An alanine on one strand of a CheW-like domain-containing protein from unclassified Deltaproteobacteria lay at the heart of this site, offering its backbone for hydrogen bonding amid several nonpolar side chains. The binder was a 122-residue nanobody. Every structure and binding outcome here came from computation, not measurement.

Target, possibly one domain of the protein: MWSPRDNARPAGGAPDQSEQDMDLTASSLQGMTQLNSSDDGSRNYVVFRIDRQHYALPLDHVIRAIRMVAFTPVPDAPPWVWGMINMAGQMLPVIDLRRLFGQTGKQPQPQDFLLVIRIEEQTAAIVVDEVLNVLELTAGQLQPPPAAVSQSRFLVGAFPQEDILILILSASRLLPDSGGKGIDGVNR

Starting nanobody: QVQLQESGGGLVQAGGSLRLSCAVSGSSLNVITTDWYRQAPGKQRELVASLIGRRRTKYADSVKGRFTITRDNAKNTVYLQMNSLKPEDTAVYYCHAKFYEIGGELDIYNYWGQGTQVTVSS

Structure prediction before any mutation:
Amino acid sequence: MWSPRDNARPAGGAPDQSEQDMDLTASSLQGMTQLNSSDDGSRNYVVFRIDRQHYALPLDHVIRAIRMVAFTPVPDAPPWVWGMINMAGQMLPVIDLRRLFGQTGKQPQPQDFLLVIRIEEQTAAIVVDEVLNVLELTAGQLQPPPAAVSQSRFLVGAFPQEDILILILSASRLLPDSGGKGIDGVNR
Amino acid sequence: QVQLQESGGGLVQAGGSLRLSCAVSGSSLNVITTDWYRQAPGKQRELVASLIGRRRTKYADSVKGRFTITRDNAKNTVYLQMNSLKPEDTAVYYCHAKFYEIGGELDIYNYWGQGTQVTVSS
């Protein structure tokens, strides 16, 4: 289905992670030490679906998406955490966005996907039904997020595309460092 | 298969200018970023400039105002215009690009060029 990632490396002495092309490079924008943003607001967003709702996250926070794999349940984890998975030696939580949004959860299915995201030092996998495409959007193209939805505190915008409204999520609000509002509430 | 080839490096006097080119060849993939990195002897490789998507740019503080990253879509080439060069800009400069592909899963590919030497004499 998918071709193998990182098949043809560029020649040269550059550091390259061909086995780690799916590594945590979503922070490449965040890894730009001392860069000034010439912020025209343009960003790439990964669009994905949970149930009938379309969401998006900035692509620079997305490492990859893989098919569902078995996870190890964790006793006493927050209700929105299904368990842990090991990705290339890194343990990351598997997150139920439905429960995080205060909705009824749904047991992950084999046909689901894991969208792996990273903010600063935190990495997690989000269970999604489907990854759809990547859109480049400017700040001027985003509408204010709808206020009367259960996801509202995680939203930073909305983008209407044809017949659907794409809800733009904040990765940092999904993965609070020590705020505890979403991921690690028991620990924080 | 995607290949990145840098060119335009060389020796230049302090205060001078150079333009580096990164030509992209091979299969067309969807571009996430095209970046310039540099590595001086004995130092870690550092990000210098980034072109995110088609038009968003970011620069390291050490080069802001002196370097400009641009893209020529017709030639599938990204440039780094380097003005007011200083001896501390001496390094091997590398082109790096990230691409994505979606076919159920989402895969992100990273490609690096071979590097081109820039030497700024005082």

Numbering is sequential along each chain, not by an antibody scheme. Initially, CDR3 lay against target Ala65 and its neighbours, CDR2 reached Glu136, and CDR2 and the framework met the loop around Met32. Each round tested one binder swap against the template, the best design so far.

## Round 1: p.Glu105Asn

Glu105 in CDR3 rested against target Ala65, Ile66, Arg67 and Phe113 and hydrogen-bonded to the Arg67 backbone. With asparagine, predicted affinity fell sharply. No reliable pose emerged; the shorter, neutral side chain probably could not reproduce those contacts.

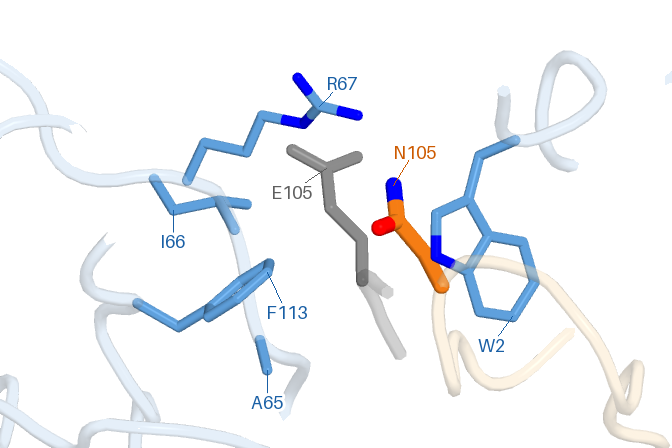
The p.Glu105Asn swap on the template's pose, with the old side chain gray, the new one orange, and target residues including Arg67 and Phe113 blue. These views use one predicted model apiece and draw its polar contacts as dashes; the text follows the consensus of the predictions, so the two can differ.

## Round 2: p.Gly103Pro

Gly103 in CDR3 had no consistent target contact. Proline was predicted to weaken binding. The variant could not be placed with confidence, perhaps because proline restricted the loop's backbone.

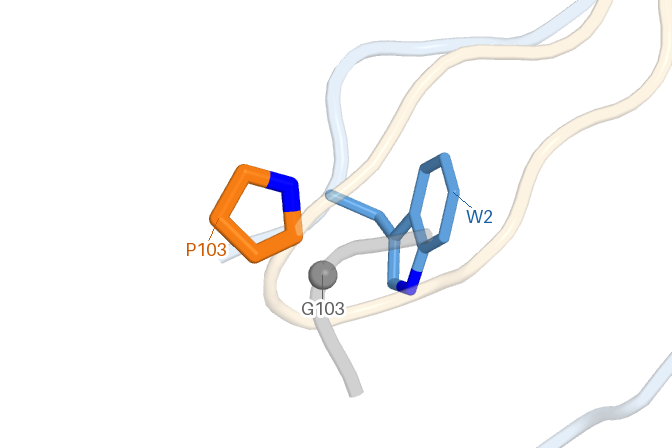
The p.Gly103Pro swap on the template's pose, near target Trp2.

## Round 3: p.Leu106Phe

Leu106 in CDR3 touched target Val46 and Ala65, pairing backbones with the latter. The phenylalanine variant was predicted to bind more tightly and became the template. It kept those contacts and added target Leu59, Val62, Arg64, Val131 and Val134, suggesting that the ring filled a largely nonpolar pocket better. The pose shifted, and binder Arg56 lost its salt bridge to target Asp39.

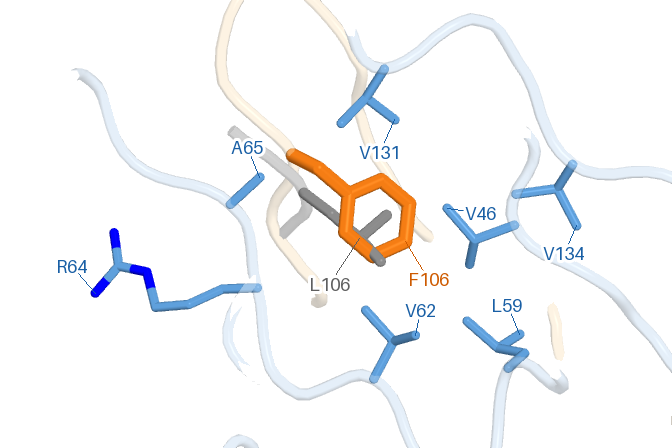
The p.Leu106Phe swap among target residues including Val46, Leu59, Ala65 and Val131.

## Round 4: p.Gly53Val

Gly53 in CDR2 grazed target Asn44 and Glu136. Predicted affinity fell with valine. It only brushed Glu136, although the shifted pose brought binder Arg45 against target Pro15. A nonpolar branch probably suited these polar neighbours poorly.

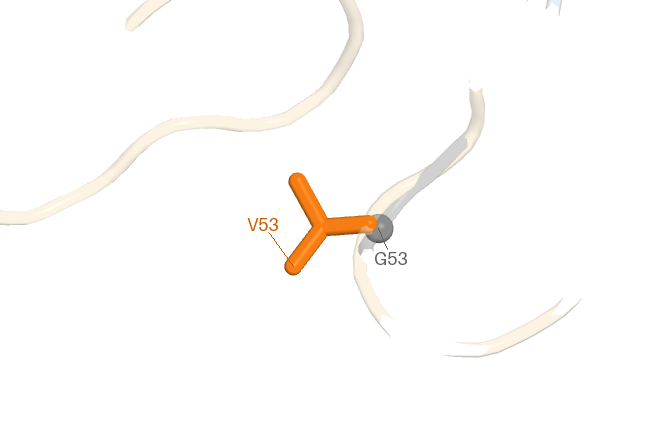
The p.Gly53Val swap on the variant's pose, with no target residue near enough to draw.

## Round 5: p.Phe106Ile

Phe106 occupied the pocket around target Val46 and Val131. Isoleucine was predicted to be severely damaging. No dependable pose remained. Hydrophobicity alone was apparently insufficient, and a shorter side chain that branches beside the backbone may have fitted badly.

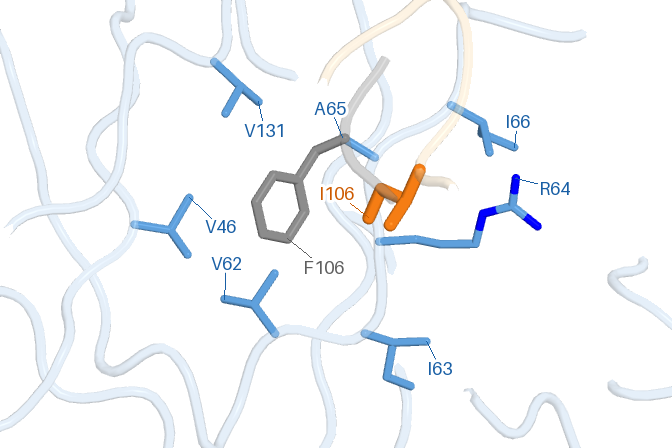
The p.Phe106Ile swap on the template's pose, near target Val46, Ala65 and Val131.

## Round 6: p.Ile108Leu

Ile108 in CDR3 lightly touched target Leu59, Val62 and Ile63. The leucine variant was expected to be a far weaker binder. Its placement was uncertain, and such faint contacts do not explain so large an effect.

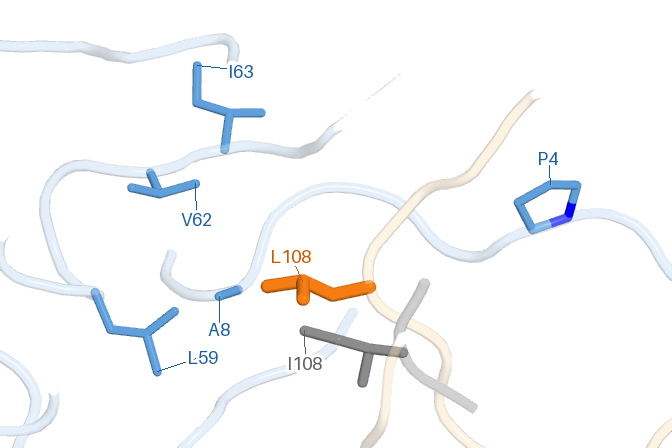
The p.Ile108Leu swap near target Leu59, Val62 and Ile63.

## Round 7: p.Gly53Asn

Gly53 still only skimmed target Asn44 and Glu136. With asparagine, predicted affinity rose, and this swap joined Phe106 in the template. Asn53 hydrogen-bonded to both residues, which valine's side chain could not do. As the pose shifted, binder Arg55 gained a hydrogen bond to target Ser42, and binder Arg55 and Arg56 formed salt bridges with Glu136. The benefit plausibly came from this whole polar network.

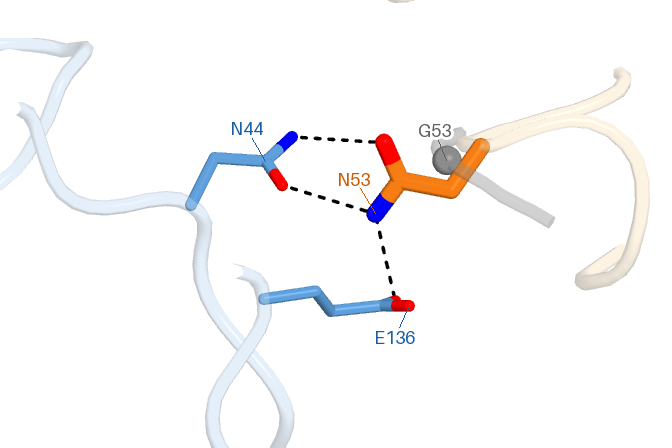
The p.Gly53Asn swap beside target Asn44 and Glu136.

## Round 8: p.Gly104Lys

Gly104 in CDR3 made glancing contact with target Phe113. Lysine was predicted to weaken binding greatly. No convincing pose was found; the loop may have needed glycine's small size or backbone freedom.

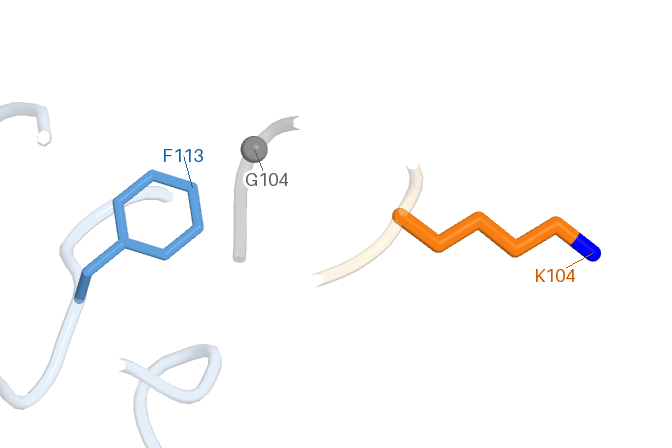
The p.Gly104Lys swap on the template's pose, near target Phe113.

## Round 9: p.Tyr109Leu

Tyr109 in CDR3 had no lasting target contact. Leucine was predicted to be tolerated, with no clear gain, so the template stood. It grazed target Arg5 and Arg9 in a shifted pose lacking the bond from binder Arg55 to target Ser42. This position seemed peripheral.

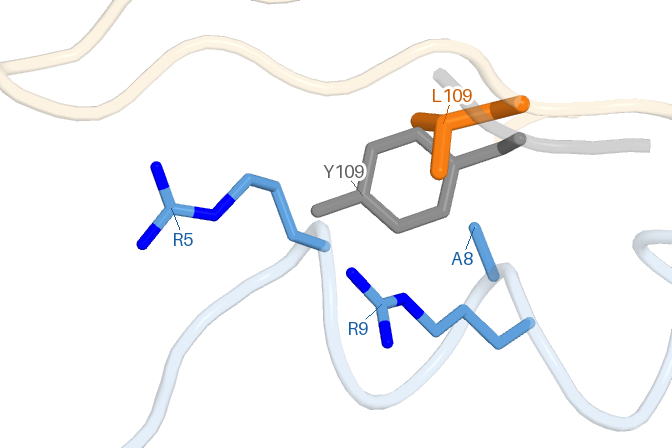
The p.Tyr109Leu swap near target Arg5, Ala8 and Arg9.

## Round 10: p.Asn110Asp

Asn110 in CDR3 hydrogen-bonded to target Asp6. The aspartate variant was predicted to bind more weakly. The pose moved and the bond vanished, leaving slight contact with target Asn7 and Ala8. Replacing a hydrogen-bond donor with a negative charge likely repelled Asp6.

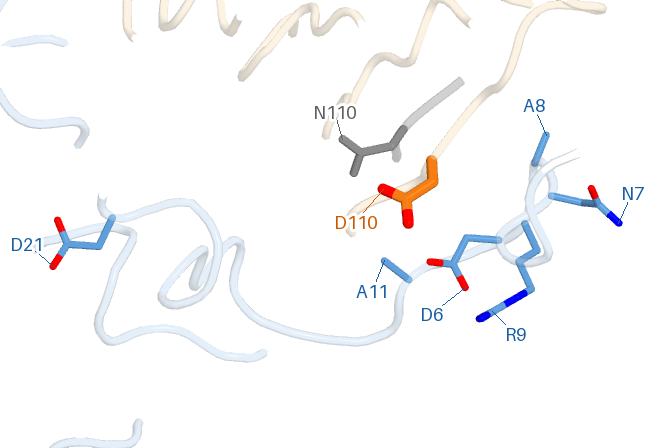
The p.Asn110Asp swap near target Asp6, Asn7 and Ala8.

## Round 11: p.Phe106Tyr

The Phe106 ring sat among target Val46, Leu59, Val62, Val131 and Val134. Predicted affinity fell steeply with tyrosine. The pose became unreliable, possibly because the pocket offered the added hydroxyl neither room nor a partner.

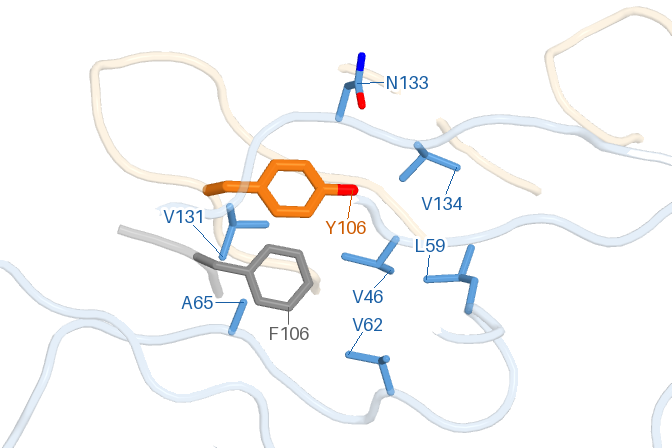
The p.Phe106Tyr swap among target residues including Val46, Leu59, Val131 and Val134.

## Round 12: p.Tyr100Gly

Tyr100 in CDR3 leaned on target Val134. Glycine was predicted to be highly damaging. No trustworthy pose resulted. Losing the ring presumably uncovered Val134 and may also have loosened the loop.

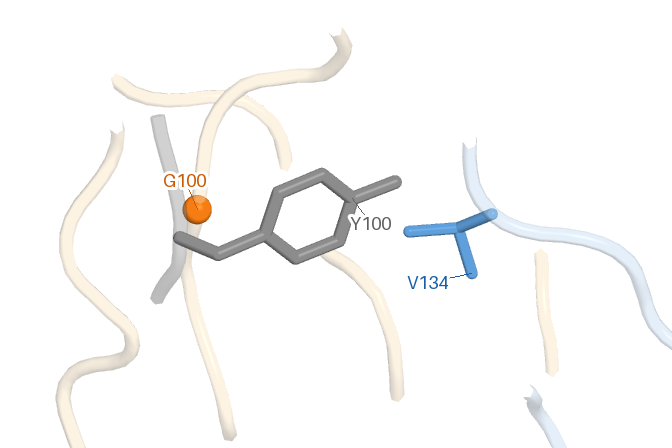
The p.Tyr100Gly swap beside target Val134.

## Round 13: p.Tyr100Phe

The template retained Tyr100 against target Val134. Phenylalanine was predicted to weaken binding, though less than glycine. It preserved that contact, while in the altered pose binder Asp107 formed a salt bridge with target Arg64 and binder Ile108 settled against target Leu59. The hydroxyl seemed to matter, but the contacts do not show why.

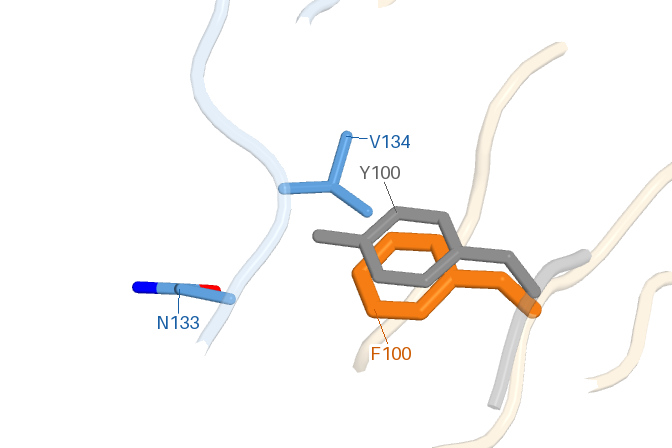
The p.Tyr100Phe swap on the variant's pose, near target Asn133 and Val134.

## Round 14: p.Phe106Arg

Phe106 filled the nonpolar pocket and paired backbones with target Ala65. With arginine, the design was expected to be a much weaker binder. It had no well-defined pose, consistent with the cost of burying a charge among valines and leucine.

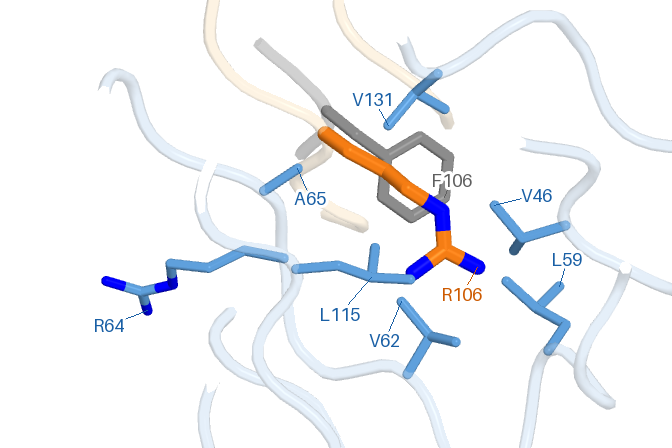
The p.Phe106Arg swap on the template's pose, near target Val46, Leu59, Arg64 and Val131.

## Round 15: p.Gly104Met

Gly104 lay just within reach of target Phe113. Methionine brought a large fall in predicted affinity. It brushed target Arg67 and Phe113, while binder Glu105 lost its Arg67 backbone bond and its Phe113 contact. The shifted pose gained the Asp107 and Ile108 contacts of round 13, which did not compensate. Together with lysine, this suggested that long side chains here, charged or not, disturbed the loop.

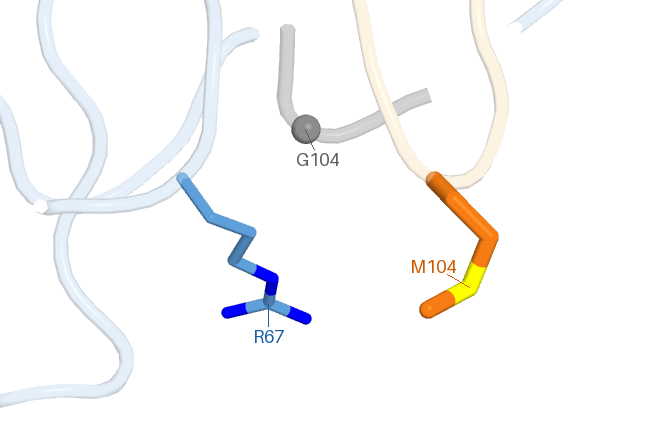
The p.Gly104Met swap on the variant's pose, near target Arg67.

## Round 16: p.Arg56Gln

Arg56 in CDR2 touched and hydrogen-bonded to target Ser42 and formed a salt bridge with Glu136. The glutamine variant was predicted to bind more weakly. In a shifted pose it met only target Ser38, and binder Arg55 also lost its Ser42 bond. This acidic region probably favored arginine's charge and reach.

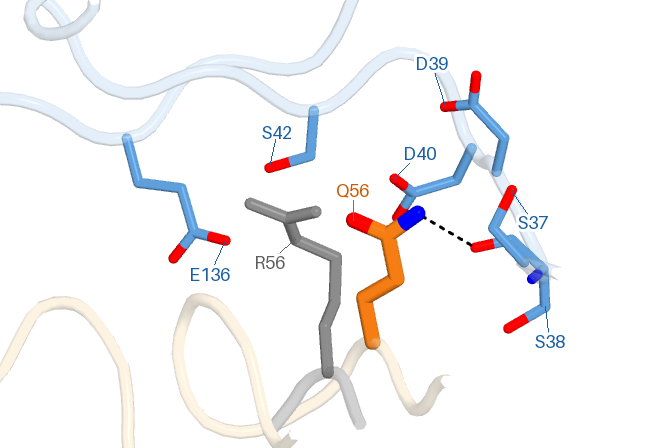
The p.Arg56Gln swap near target Ser38, Asp39, Ser42 and Glu136.

## Round 17: p.His96Tyr

His96, at the base of CDR3, made no persistent target contact. Predicted affinity was essentially unchanged with tyrosine, and the swap was not kept. Although the pose moved, tyrosine found no stable partner either, which may explain the indifference.

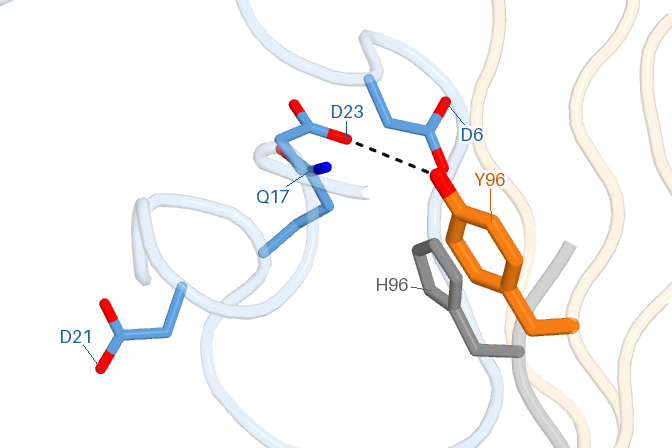
The p.His96Tyr swap with target Asp6, Gln17, Asp21 and Asp23.

## The resulting design

The best design came from round 7 and carried p.Leu106Phe and p.Gly53Asn. It was predicted to bind far more tightly than the starting nanobody, although confidence in its modelled interface was only moderate.

Final nanobody: QVQLQESGGGLVQAGGSLRLSCAVSGSSLNVITTDWYRQAPGKQRELVASLINRRRTKYADSVKGRFTITRDNAKNTVYLQMNSLKPEDTAVYYCHAKFYEIGGEFDIYNYWGQGTQVTVSS

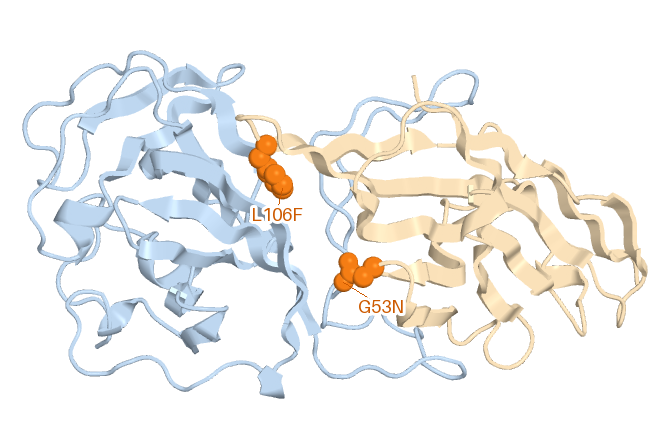
The final complex, with the target pale blue, the binder pale orange, and the changed side chains, Asn53 and Phe106, as orange spheres.

## What this target asked of a binder

In CDR3, the predictions favored phenylalanine at binder position 106, filling the nonpolar pocket and pairing backbones with target Ala65. Leucine did less well, and isoleucine, tyrosine and arginine far worse. They also favored binder Glu105 reaching the target Arg67 backbone, Tyr100 covering target Val134, and a neutral amide at 110 facing target Asp6.

In CDR2, the predictions favored polar and positive groups: binder Asn53 bonding to target Asn44 and Glu136, and Arg56 engaging target Ser42 and Glu136, supported by the untested Arg55.

They argued against proline at binder position 103, long side chains at 104, leucine at 108, valine at 53 and negative charge at 110. Positions 96 and 109 each tolerated the one swap tried, but faint contact alone was no guarantee that a position was free to change.